A lysine on a helix of the bacterial toxin HicA sits among acidic side chains of the starting antibody Fv. Charged residues share its helix, and a partly hydrophobic strand surface lies alongside. All structures and binding effects described here are computed rather than measured.

Target sequence: MTRLPRITGKELVRVMERDGFTCIGIEGSHHIMQKMFPDKKVTVPVPVHTGKILKLRTLNGILRKARIPKEQLIKLI

Starting design: VH: QVQLQQSGPELVKPGASVKMSCKASGYTFTNYDLGWVKQRTGQGLEWIGEINPLQGRTYYNEKFKDKATLTADKSSNTAYMQLSSLTSEDSAVYFCARDFDGTFYGFAYWGQGTTVTVSS VL: DIELTQSPASLSASVGETVTITCRASGNKKNFIAWYQQKQGKSPQLLVYKTSSLGDGVPSRFSGSGSGTQYSLKINSLQPEDFGSYYCQHGDFLTGYTFGGGTKLEIK

A model of the two together, with the target as the first chain:
């Protein structure tokens, strides 16, 4: 059983950019990440607080909305 | 008050290595990334890389990937940078710097700098 | 991946004058520009972040502005303590941080 890595919002934004997302703005503590998929445009806010590890529920929710499998996250860290 | 206290000046020979330190106080060390910046005399500022002290994860400017090694010791609230295979191009002041917070891209707190002189 | 072209490289001005330093970004990616002041022999100090927000304790005679590829730092009514070097900076979590080449502000 592969555990999800314990990462910060900053690290997740970096992974999402490597996966083809672009930051289209920052609203409060949230980086607004966007990627065009063949079927639709996906926009996912990511909470970023330097040094803070994302709660597992928050990380899982972002990955699902961003269509990033756990294996891809681990590869792109 | 946030403070980053860096180690003293270094006079080193070409081909050697040097390791400098940056001791943090006034905040929770593991809550913030710590960056490193180079400044040669008469030149501007160059970002070297950063470390996440909680996980030990590092991220480097590609230019410095084979030159600098960043580490951190959580028990002493101290970050380190080692420079290898020194040349005259490595003679510079090196700063450690901490992010203000994750809502902007920059450094609000800086150490006083460590001067490295590579004698040829 | 974004180059910052800062101008002028040097500038002479008198106490009480108003000066403007510019920073041009090579691309149109979302640009979060910071400005730093560095006095001779000292570390840089943050003046402006997110293009126009003043850092804590920074006098209101400093102001930042800009959008797209053009950004400016304006210093109204120069004081003796304002002479030194100024740097703009762009940041990107993926590619890291880039500094402009600097502007040395000297007393005339």
């Amino acid at each position: 059983m592969t555990r999800l890595p314990r990462i910060t919002g900053k690290e997740l934004v970096r992974v999402m950019e490597r996966d083809g997302f672009t930051c289209i703005g920052i609203e409060g503590s949230h980086h607004i990440m966007q990627k065009m998929f063949p079927d639709k445009k996906v926009t996912v806010p990511v909470p970023v607080h330097t040094g803070k590890i994302l709660k597992l529920r928050t990380l899982n929710g972002i990955l699902r909305k961003a269509r990033i499998p756990k294996e891809q996250l681990i590869k792109l860290i | 008050q946030v403070q980053l206290q860096q180690s003293g000046p270094e006079l080193v020979k070409p081909g050697a290595s040097v390791k400098m330190s940056c001791k943090a106080s006034g905040y929770t060390f593991t809550n913030y990334d710590l960056g490193w910046v180079k400044q040669r005399t008469g030149q501007g500022l160059e970002w070297i890389g950063e470390i996440n002290p909680l996980q030990g994860r590092t991220y480097y400017n590609e230019k410095f990937k084979d030159k600098a090694t960043l580490t951190a010791d959580k028990s002493s609230n101290t970050a380190y940078m080692q420079l290898s295979s020194l040349t005259s191009e490595d003679s510079a002041v090196y700063f450690c710097a901490r992010d203000f917070d994750g809502t902007f891209y920059g450094f609000a707190y800086w150490g006083q700098g460590t001067t490295v002189t590579v004698s040829s | 991946d974004i180059e910052l072209t800062q101008s002028p490289a040097s500038l002479s001005a008198s106490v009480g004058e108003t000066v403007t330093i510019t920073c041009r970004a090579s691309g149109n990616k979302k640009n979060f520009i910071a400005w730093y002041q560095q006095k001779q022999g000292k570390s840089p100090q943050l003046l402006v972040y997110k293009t126009s927000s003043l850092g804590d304790g920074v006098p209101s005679r400093f102001s930042g502005s800009g959008s797209g590829t053009q950004y400016s730092l304006k210093i109204n009514s120069l004081q003796p303590e304002d002479f030194g070097s100024y740097y703009c900076q762009h940041g990107d979590f993926l590619t890291g941080y880039t500094f402009g080449g600097g502007t040395k502000l000297e007393i005339k």

Numbering is sequential along each chain. Antibody residues are marked heavy-chain or light-chain, and unmarked residues belong to the target. At the start, heavy-chain Asp33, Glu50 and Asp99 form salt bridges with Lys10. Light-chain CDR-L3 lies along the helix, while heavy-chain Tyr105 and light-chain Phe32 meet Ile26 on the strand.

With heavy-chain Y59L and G102R and light-chain F93L in place, the first candidate is predicted to engage the target worse than the starting design. It has no reliable pose, so the cause is unclear. The changes remove the rings that lay against Arg14 and against Lys10, Val13, His31 and Val48.

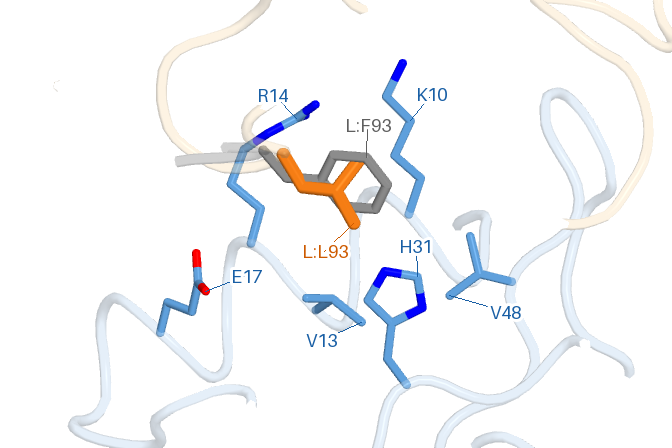
Light-chain F93L near Lys10, Val13 and His31, with the old side chain gray, the new one orange and target residues blue. These views use one predicted model apiece and draw its polar contacts as dashes; the description keeps to bonds found in a majority of the models.

The candidate with heavy-chain N31S and G102M is predicted to perform on par with the starting design. The serine loses a backbone hydrogen bond to Gly51, and the methionine only grazes Val48, His49 and Thr50, so its bulk appears to add little.

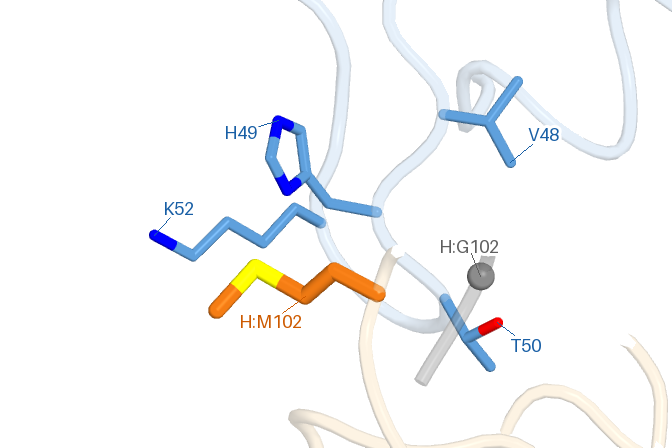
Heavy-chain G102M beside Val48, His49 and Thr50.

Adding light-chain F93V should make little difference to binding. Valine gives up Lys10, His31 and Val48 but rests against Val13 and Arg14, keeping the backbone hydrogen bond to Arg14. A smaller hydrophobic group apparently suffices here.

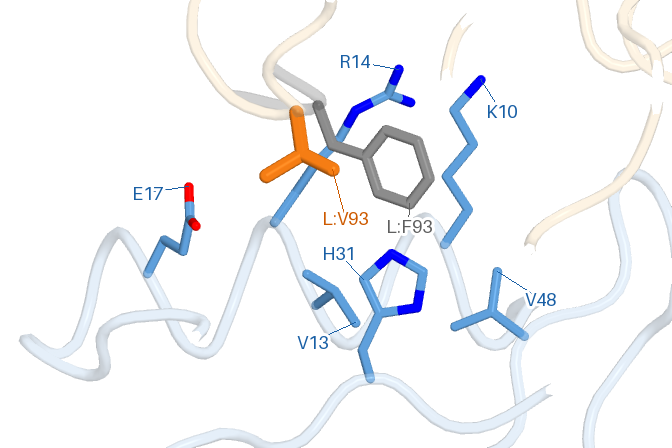
Light-chain F93V with Lys10, Val13 and Arg14.

With light-chain F32I in place, the target is modelled as engaged about as well as before. Isoleucine meets Ile26 as phenylalanine does, suggesting that this contact needs no aromatic ring.

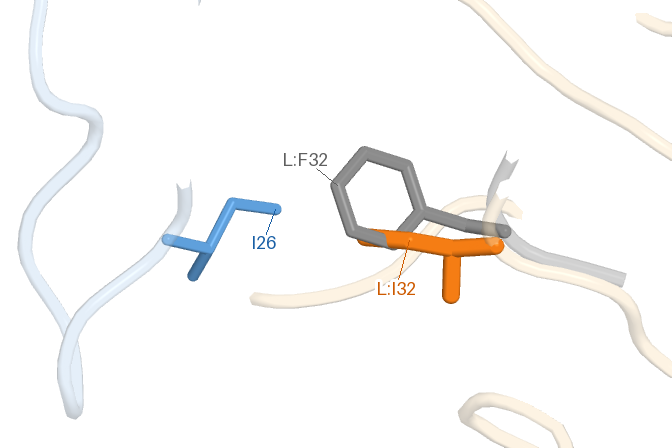
Light-chain F32I beside Ile26.

The light-chain T95L candidate is predicted to outperform the starting design and becomes the running best. Neither side chain makes lasting contact with the target, and heavy-chain Tyr105 loses its contact with Ile26. The contacts do not explain the gain.

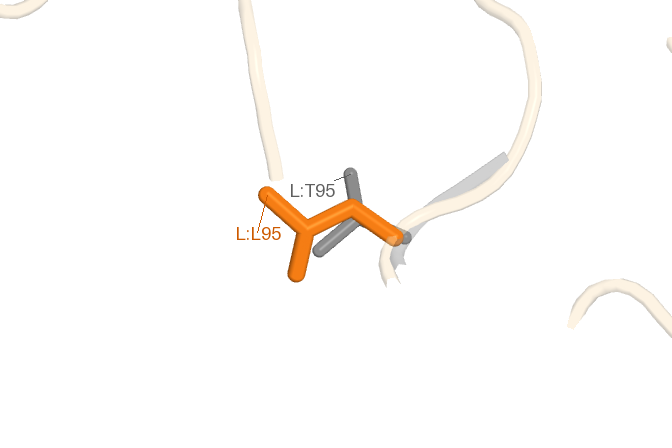
Light-chain T95L, with no target residue close enough to draw.

Adding heavy-chain N52E and light-chain F32K and L94M should make binding much weaker. No dependable pose emerges, and the effects cannot be separated. Plausible liabilities are an acid introduced near Glu11 and a charge replacing the hydrophobic partner of Ile26.

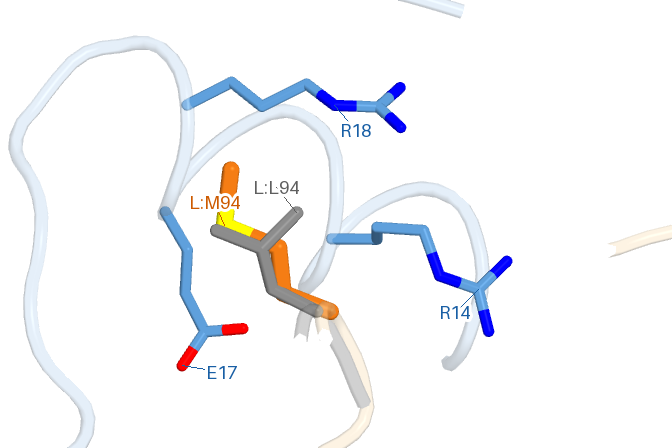
Light-chain L94M near Arg14, Glu17 and Arg18, with the variant laid onto the earlier design's pose.

With heavy-chain Q55T and light-chain D92N and L94Y in place, predicted engagement is better than that of the running best, and all three changes are carried forward. The threonine trades contact with Ile53 for a hydrogen bond to Glu11. The asparagine rests against Glu17 without the aspartate's like charge, and the tyrosine lies along Glu17 and Arg18, retaining a backbone hydrogen bond to Glu17. Relief of repulsion may contribute, but no change is tested alone.

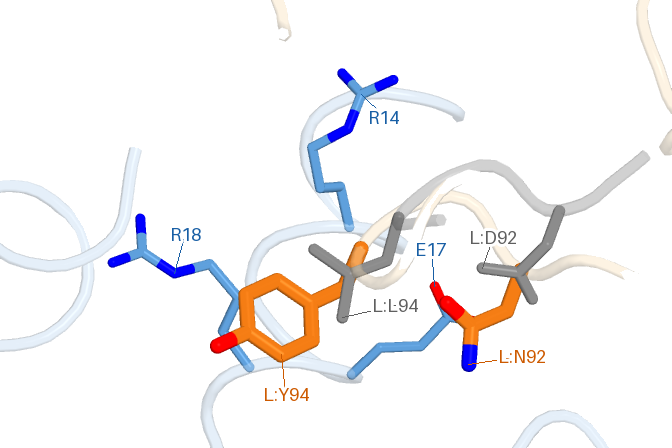
Light-chain L94Y and D92N with Arg14, Glu17 and Arg18.

The heavy-chain Y59E candidate performs worse than the running best in the prediction. Tyrosine lies against Arg14 and hydrogen-bonds to it, whereas glutamate forms salt bridges with Arg14 and Arg18. Meanwhile, heavy-chain Thr55 loses its packing with Glu11, and light-chain Asn92 with Glu17. The new ion pairs seem not to make up for the ring.

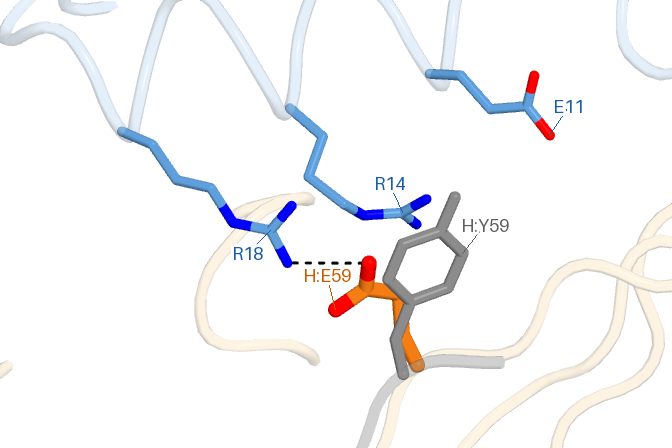
Heavy-chain Y59E with Glu11, Arg14 and Arg18.

Adding heavy-chain Y105S and light-chain F32H should weaken binding. The serine loses the tyrosine's hydrogen bond to Glu17 and finds no lasting partner. The histidine only brushes Ile26, where phenylalanine covers Cys23, Gly25 and Ile26. Either loss could be responsible.

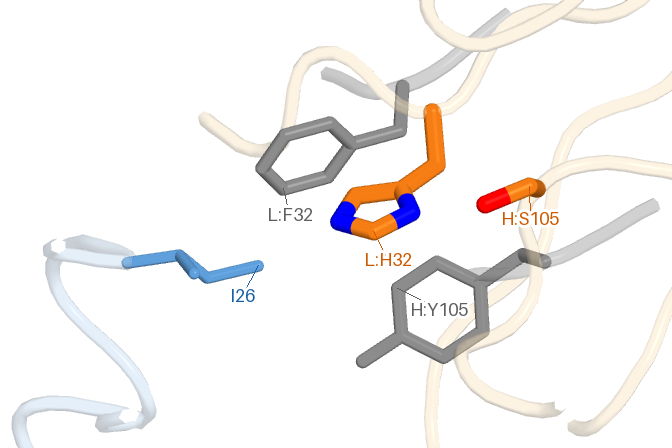
Light-chain F32H and heavy-chain Y105S with Ile26, the old binder laid onto the new pose.

With light-chain F32W in place, the target is expected to be engaged about as well as by the running best, which is retained. Tryptophan keeps Gly25 and Ile26 but loses Cys23, and light-chain Lys30 slips off Ile24. The larger ring offers no evident advantage.

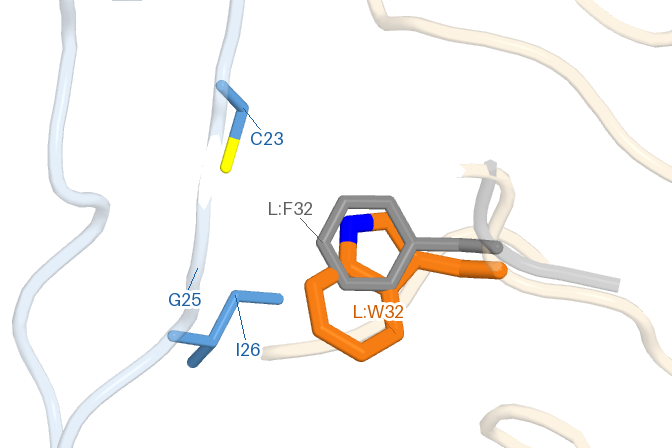
Light-chain F32W with Cys23, Gly25 and Ile26.

The candidate with heavy-chain E50L and light-chain N92D and F93Y is predicted to fall short of the running best. Leucine forfeits the salt bridges with Lys10 and Arg14, and aspartate restores the like charge beside Glu17. Tyrosine hydrogen-bonds to Lys10 but leaves Val13 and His31. Poorer charge matching is a likely cause, although it is not isolated.

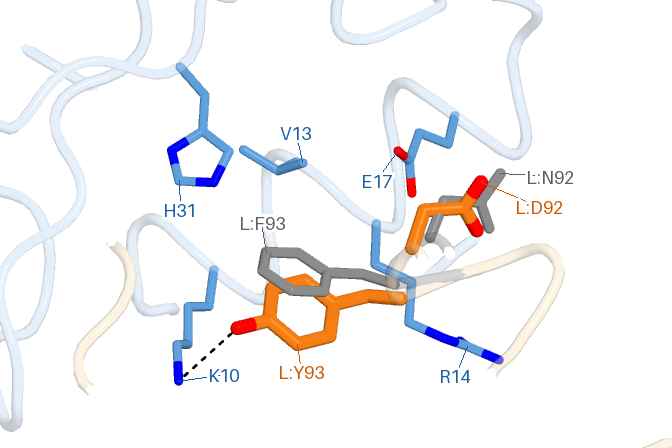
Light-chain F93Y and N92D with Lys10, Val13, Arg14 and Glu17.

Adding heavy-chain T30S, Y59R and G102S should make binding weaker. The change at position 30 leaves a faint contact with Gly51 unaltered, and heavy-chain Ser102 gains a hydrogen bond to the Val48 backbone. The new arginine, however, places positive charge against Arg14 and loses the tyrosine's hydrogen bond. Heavy-chain Glu50 also loses its salt bridge with Arg14, so disruption there may outweigh the gain.

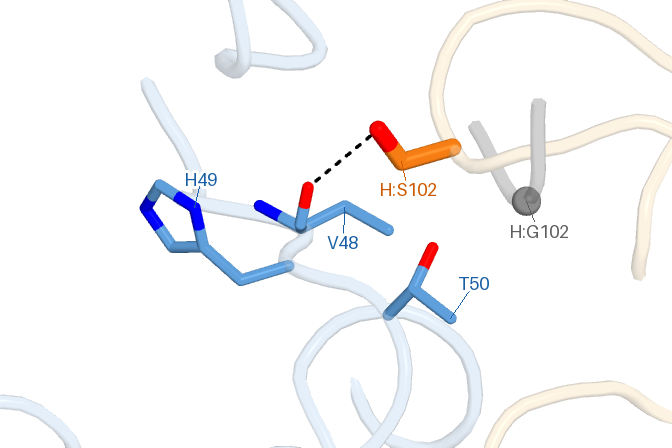
Heavy-chain G102S beside Val48, His49 and Thr50.

With heavy-chain Y59E and light-chain F32L in place, computed engagement is far worse than that of the running best. The pose is too uncertain to interpret. Y59E is already unfavorable alone, and the leucine may compound it, although isoleucine was tolerated at that position in the starting design.

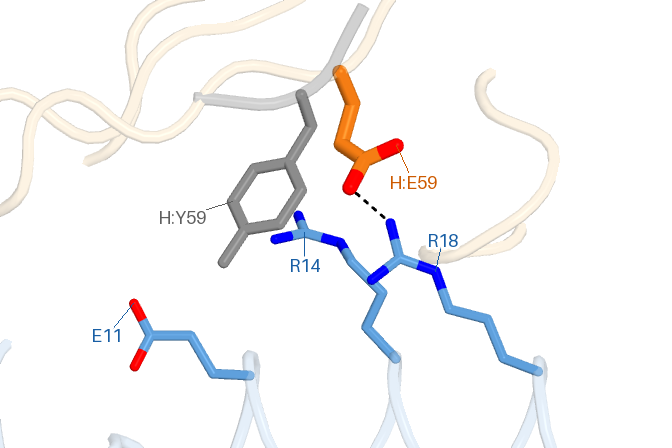
Heavy-chain Y59E near Glu11, Arg14 and Arg18.

The candidate with heavy-chain G102D and T103G is predicted to perform far better than the running best and replaces it. The aspartate only skims Gly28, His31 and Val48, and the glycine preserves a backbone hydrogen bond to His31. Elsewhere, heavy-chain Tyr105 gains contact with Cys23 and His31, and heavy-chain Asp99 regains its salt bridge with Lys10, while heavy-chain Glu50 loses Arg14. Together the changes may let CDR-H3 seat more closely.

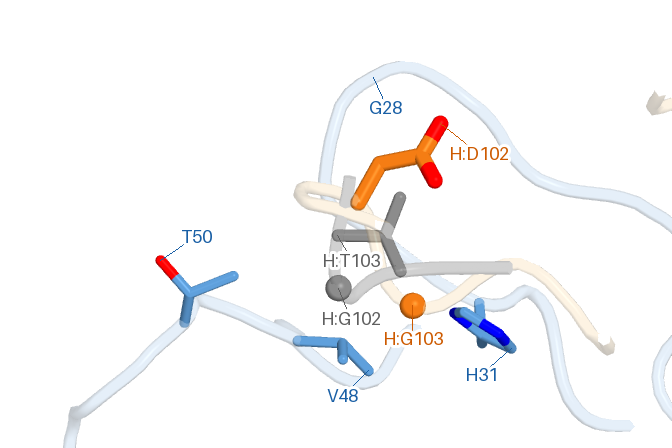
Heavy-chain T103G and G102D with Gly28, His31, Val48 and Thr50.

Adding heavy-chain F104L should weaken binding. Both side chains make only slight contact with Ile26, but neighboring heavy-chain Tyr105 loses its hydrogen bond to Glu17 and its contact with Cys23. The phenylalanine may therefore help position that tyrosine.

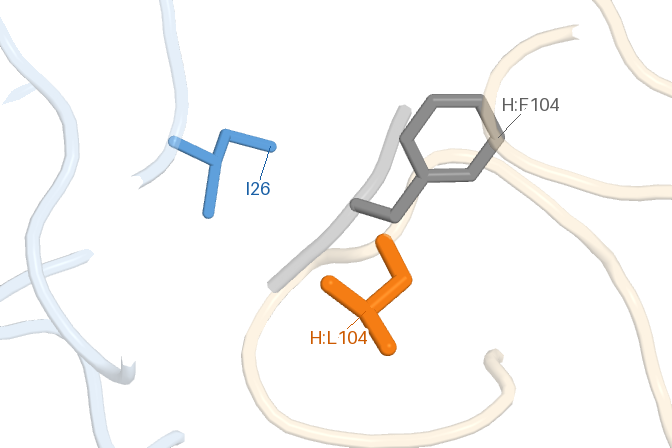
Heavy-chain F104L near Ile26.

With light-chain F93S in place, the target is predicted to be engaged less well than by the running best. Phenylalanine covers Lys10, Val13 and Arg14, and its backbone hydrogen-bonds to Arg14 and Glu17. Serine keeps only a glancing contact with Glu17. Given the earlier tolerance of valine, the position seems to need some hydrophobic bulk.

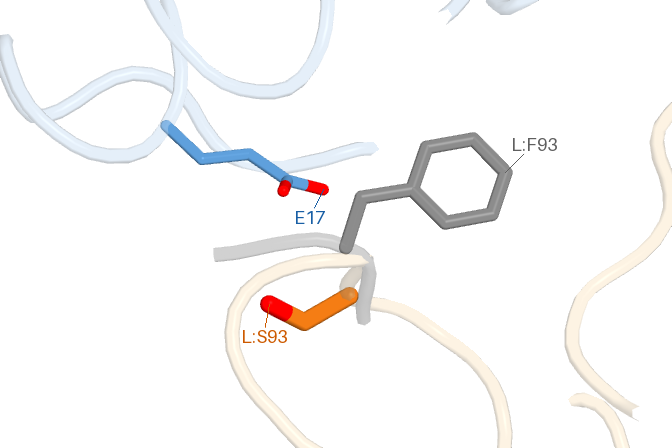
Light-chain F93S near Glu17, with the old binder laid onto the new pose.

The heavy-chain Y105E candidate performs far worse than the running best in the model. Tyrosine hydrogen-bonds to Glu17 while lying against Cys23, Ile26 and His31. Glutamate hydrogen-bonds to His31 but loses that packing and brings negative charge close to Glu17. Both effects probably contribute.

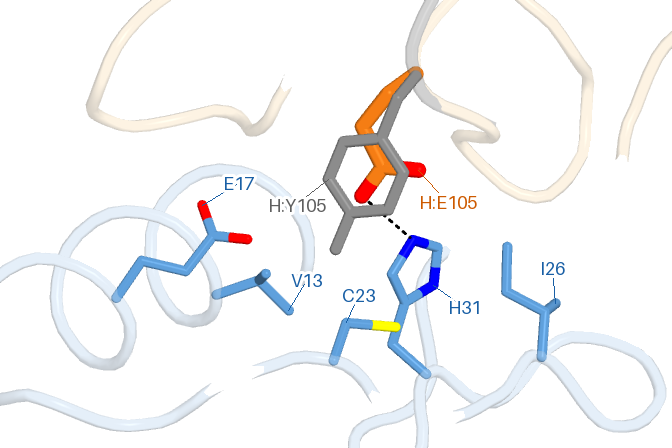
Heavy-chain Y105E with Glu17, Cys23, Ile26 and His31.

Adding heavy-chain D102G and light-chain N28Y and Y94M should make binding much weaker. Light-chain position 28 stays clear of the target, and the methionine keeps Glu17 but loses Arg14 and Arg18. With glycine back at heavy-chain position 102, the hydrogen bonds from heavy-chain Gly103 to His31 and heavy-chain Tyr105 to Glu17 are absent. The decline cannot be assigned to one change.

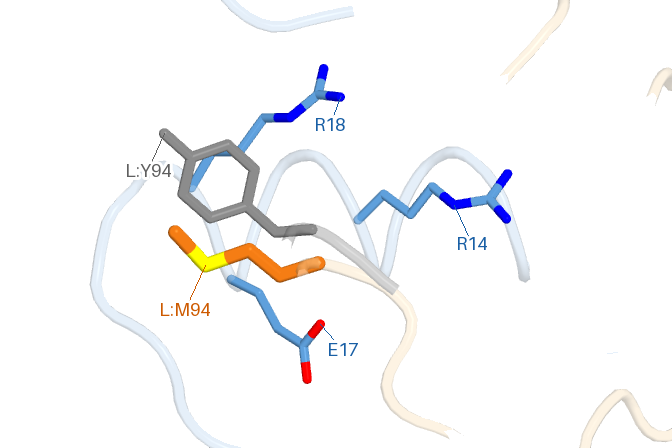
Light-chain Y94M with Arg14, Glu17 and Arg18.

The best design overall carries heavy-chain Q55T, G102D and T103G and light-chain D92N, L94Y and T95L. It is predicted to bind far better than the starting design, and its interface is modelled with confidence.

Final design: VH: QVQLQQSGPELVKPGASVKMSCKASGYTFTNYDLGWVKQRTGQGLEWIGEINPLTGRTYYNEKFKDKATLTADKSSNTAYMQLSSLTSEDSAVYFCARDFDDGFYGFAYWGQGTTVTVSS VL: DIELTQSPASLSASVGETVTITCRASGNKKNFIAWYQQKQGKSPQLLVYKTSSLGDGVPSRFSGSGSGTQYSLKINSLQPEDFGSYYCQHGNFYLGYTFGGGTKLEIK

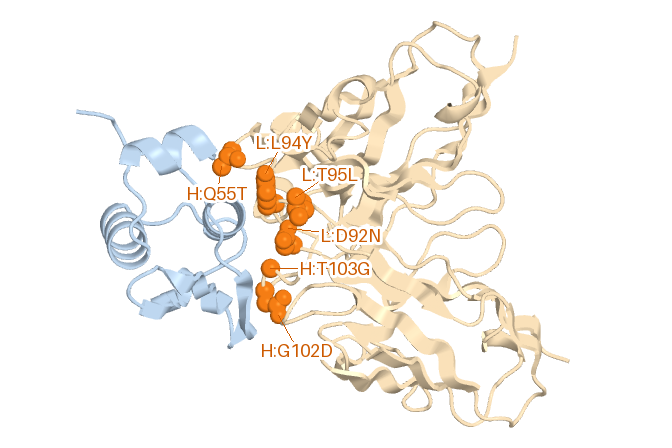
The final complex, with the target pale blue, the binder pale orange and side chains that differ from the start as orange spheres.

The predictions favor a binder that complements the helix's charges while covering its nonpolar surface. Lys10 is met by acids at heavy-chain positions 33, 50 and 99, and Glu11 by heavy-chain Arg57 and hydrogen bonds from heavy-chain Asn52, Thr55 and Tyr59. Arg14 is best served by tyrosine at heavy-chain position 59, since every candidate replacing it fares worse. Light-chain position 93 favors a hydrophobic side chain against Val13, flanked in the best design by neutral asparagine at 92 and tyrosine at 94.

Toward the strand, the models favor tyrosine at heavy-chain position 105, linking Glu17 to Cys23, Ile26 and His31, and a hydrophobic group at light-chain position 32, where phenylalanine, isoleucine and tryptophan are comparable. Heavy-chain Asp102, Gly103 and Phe104 and light-chain Leu95 are also favored, despite little direct side-chain contact. The predictions argue against acids beside Glu17, small polar residues in place of the interface rings, and exchanging the tyrosine on Arg14 for a charged side chain, even one that forms salt bridges.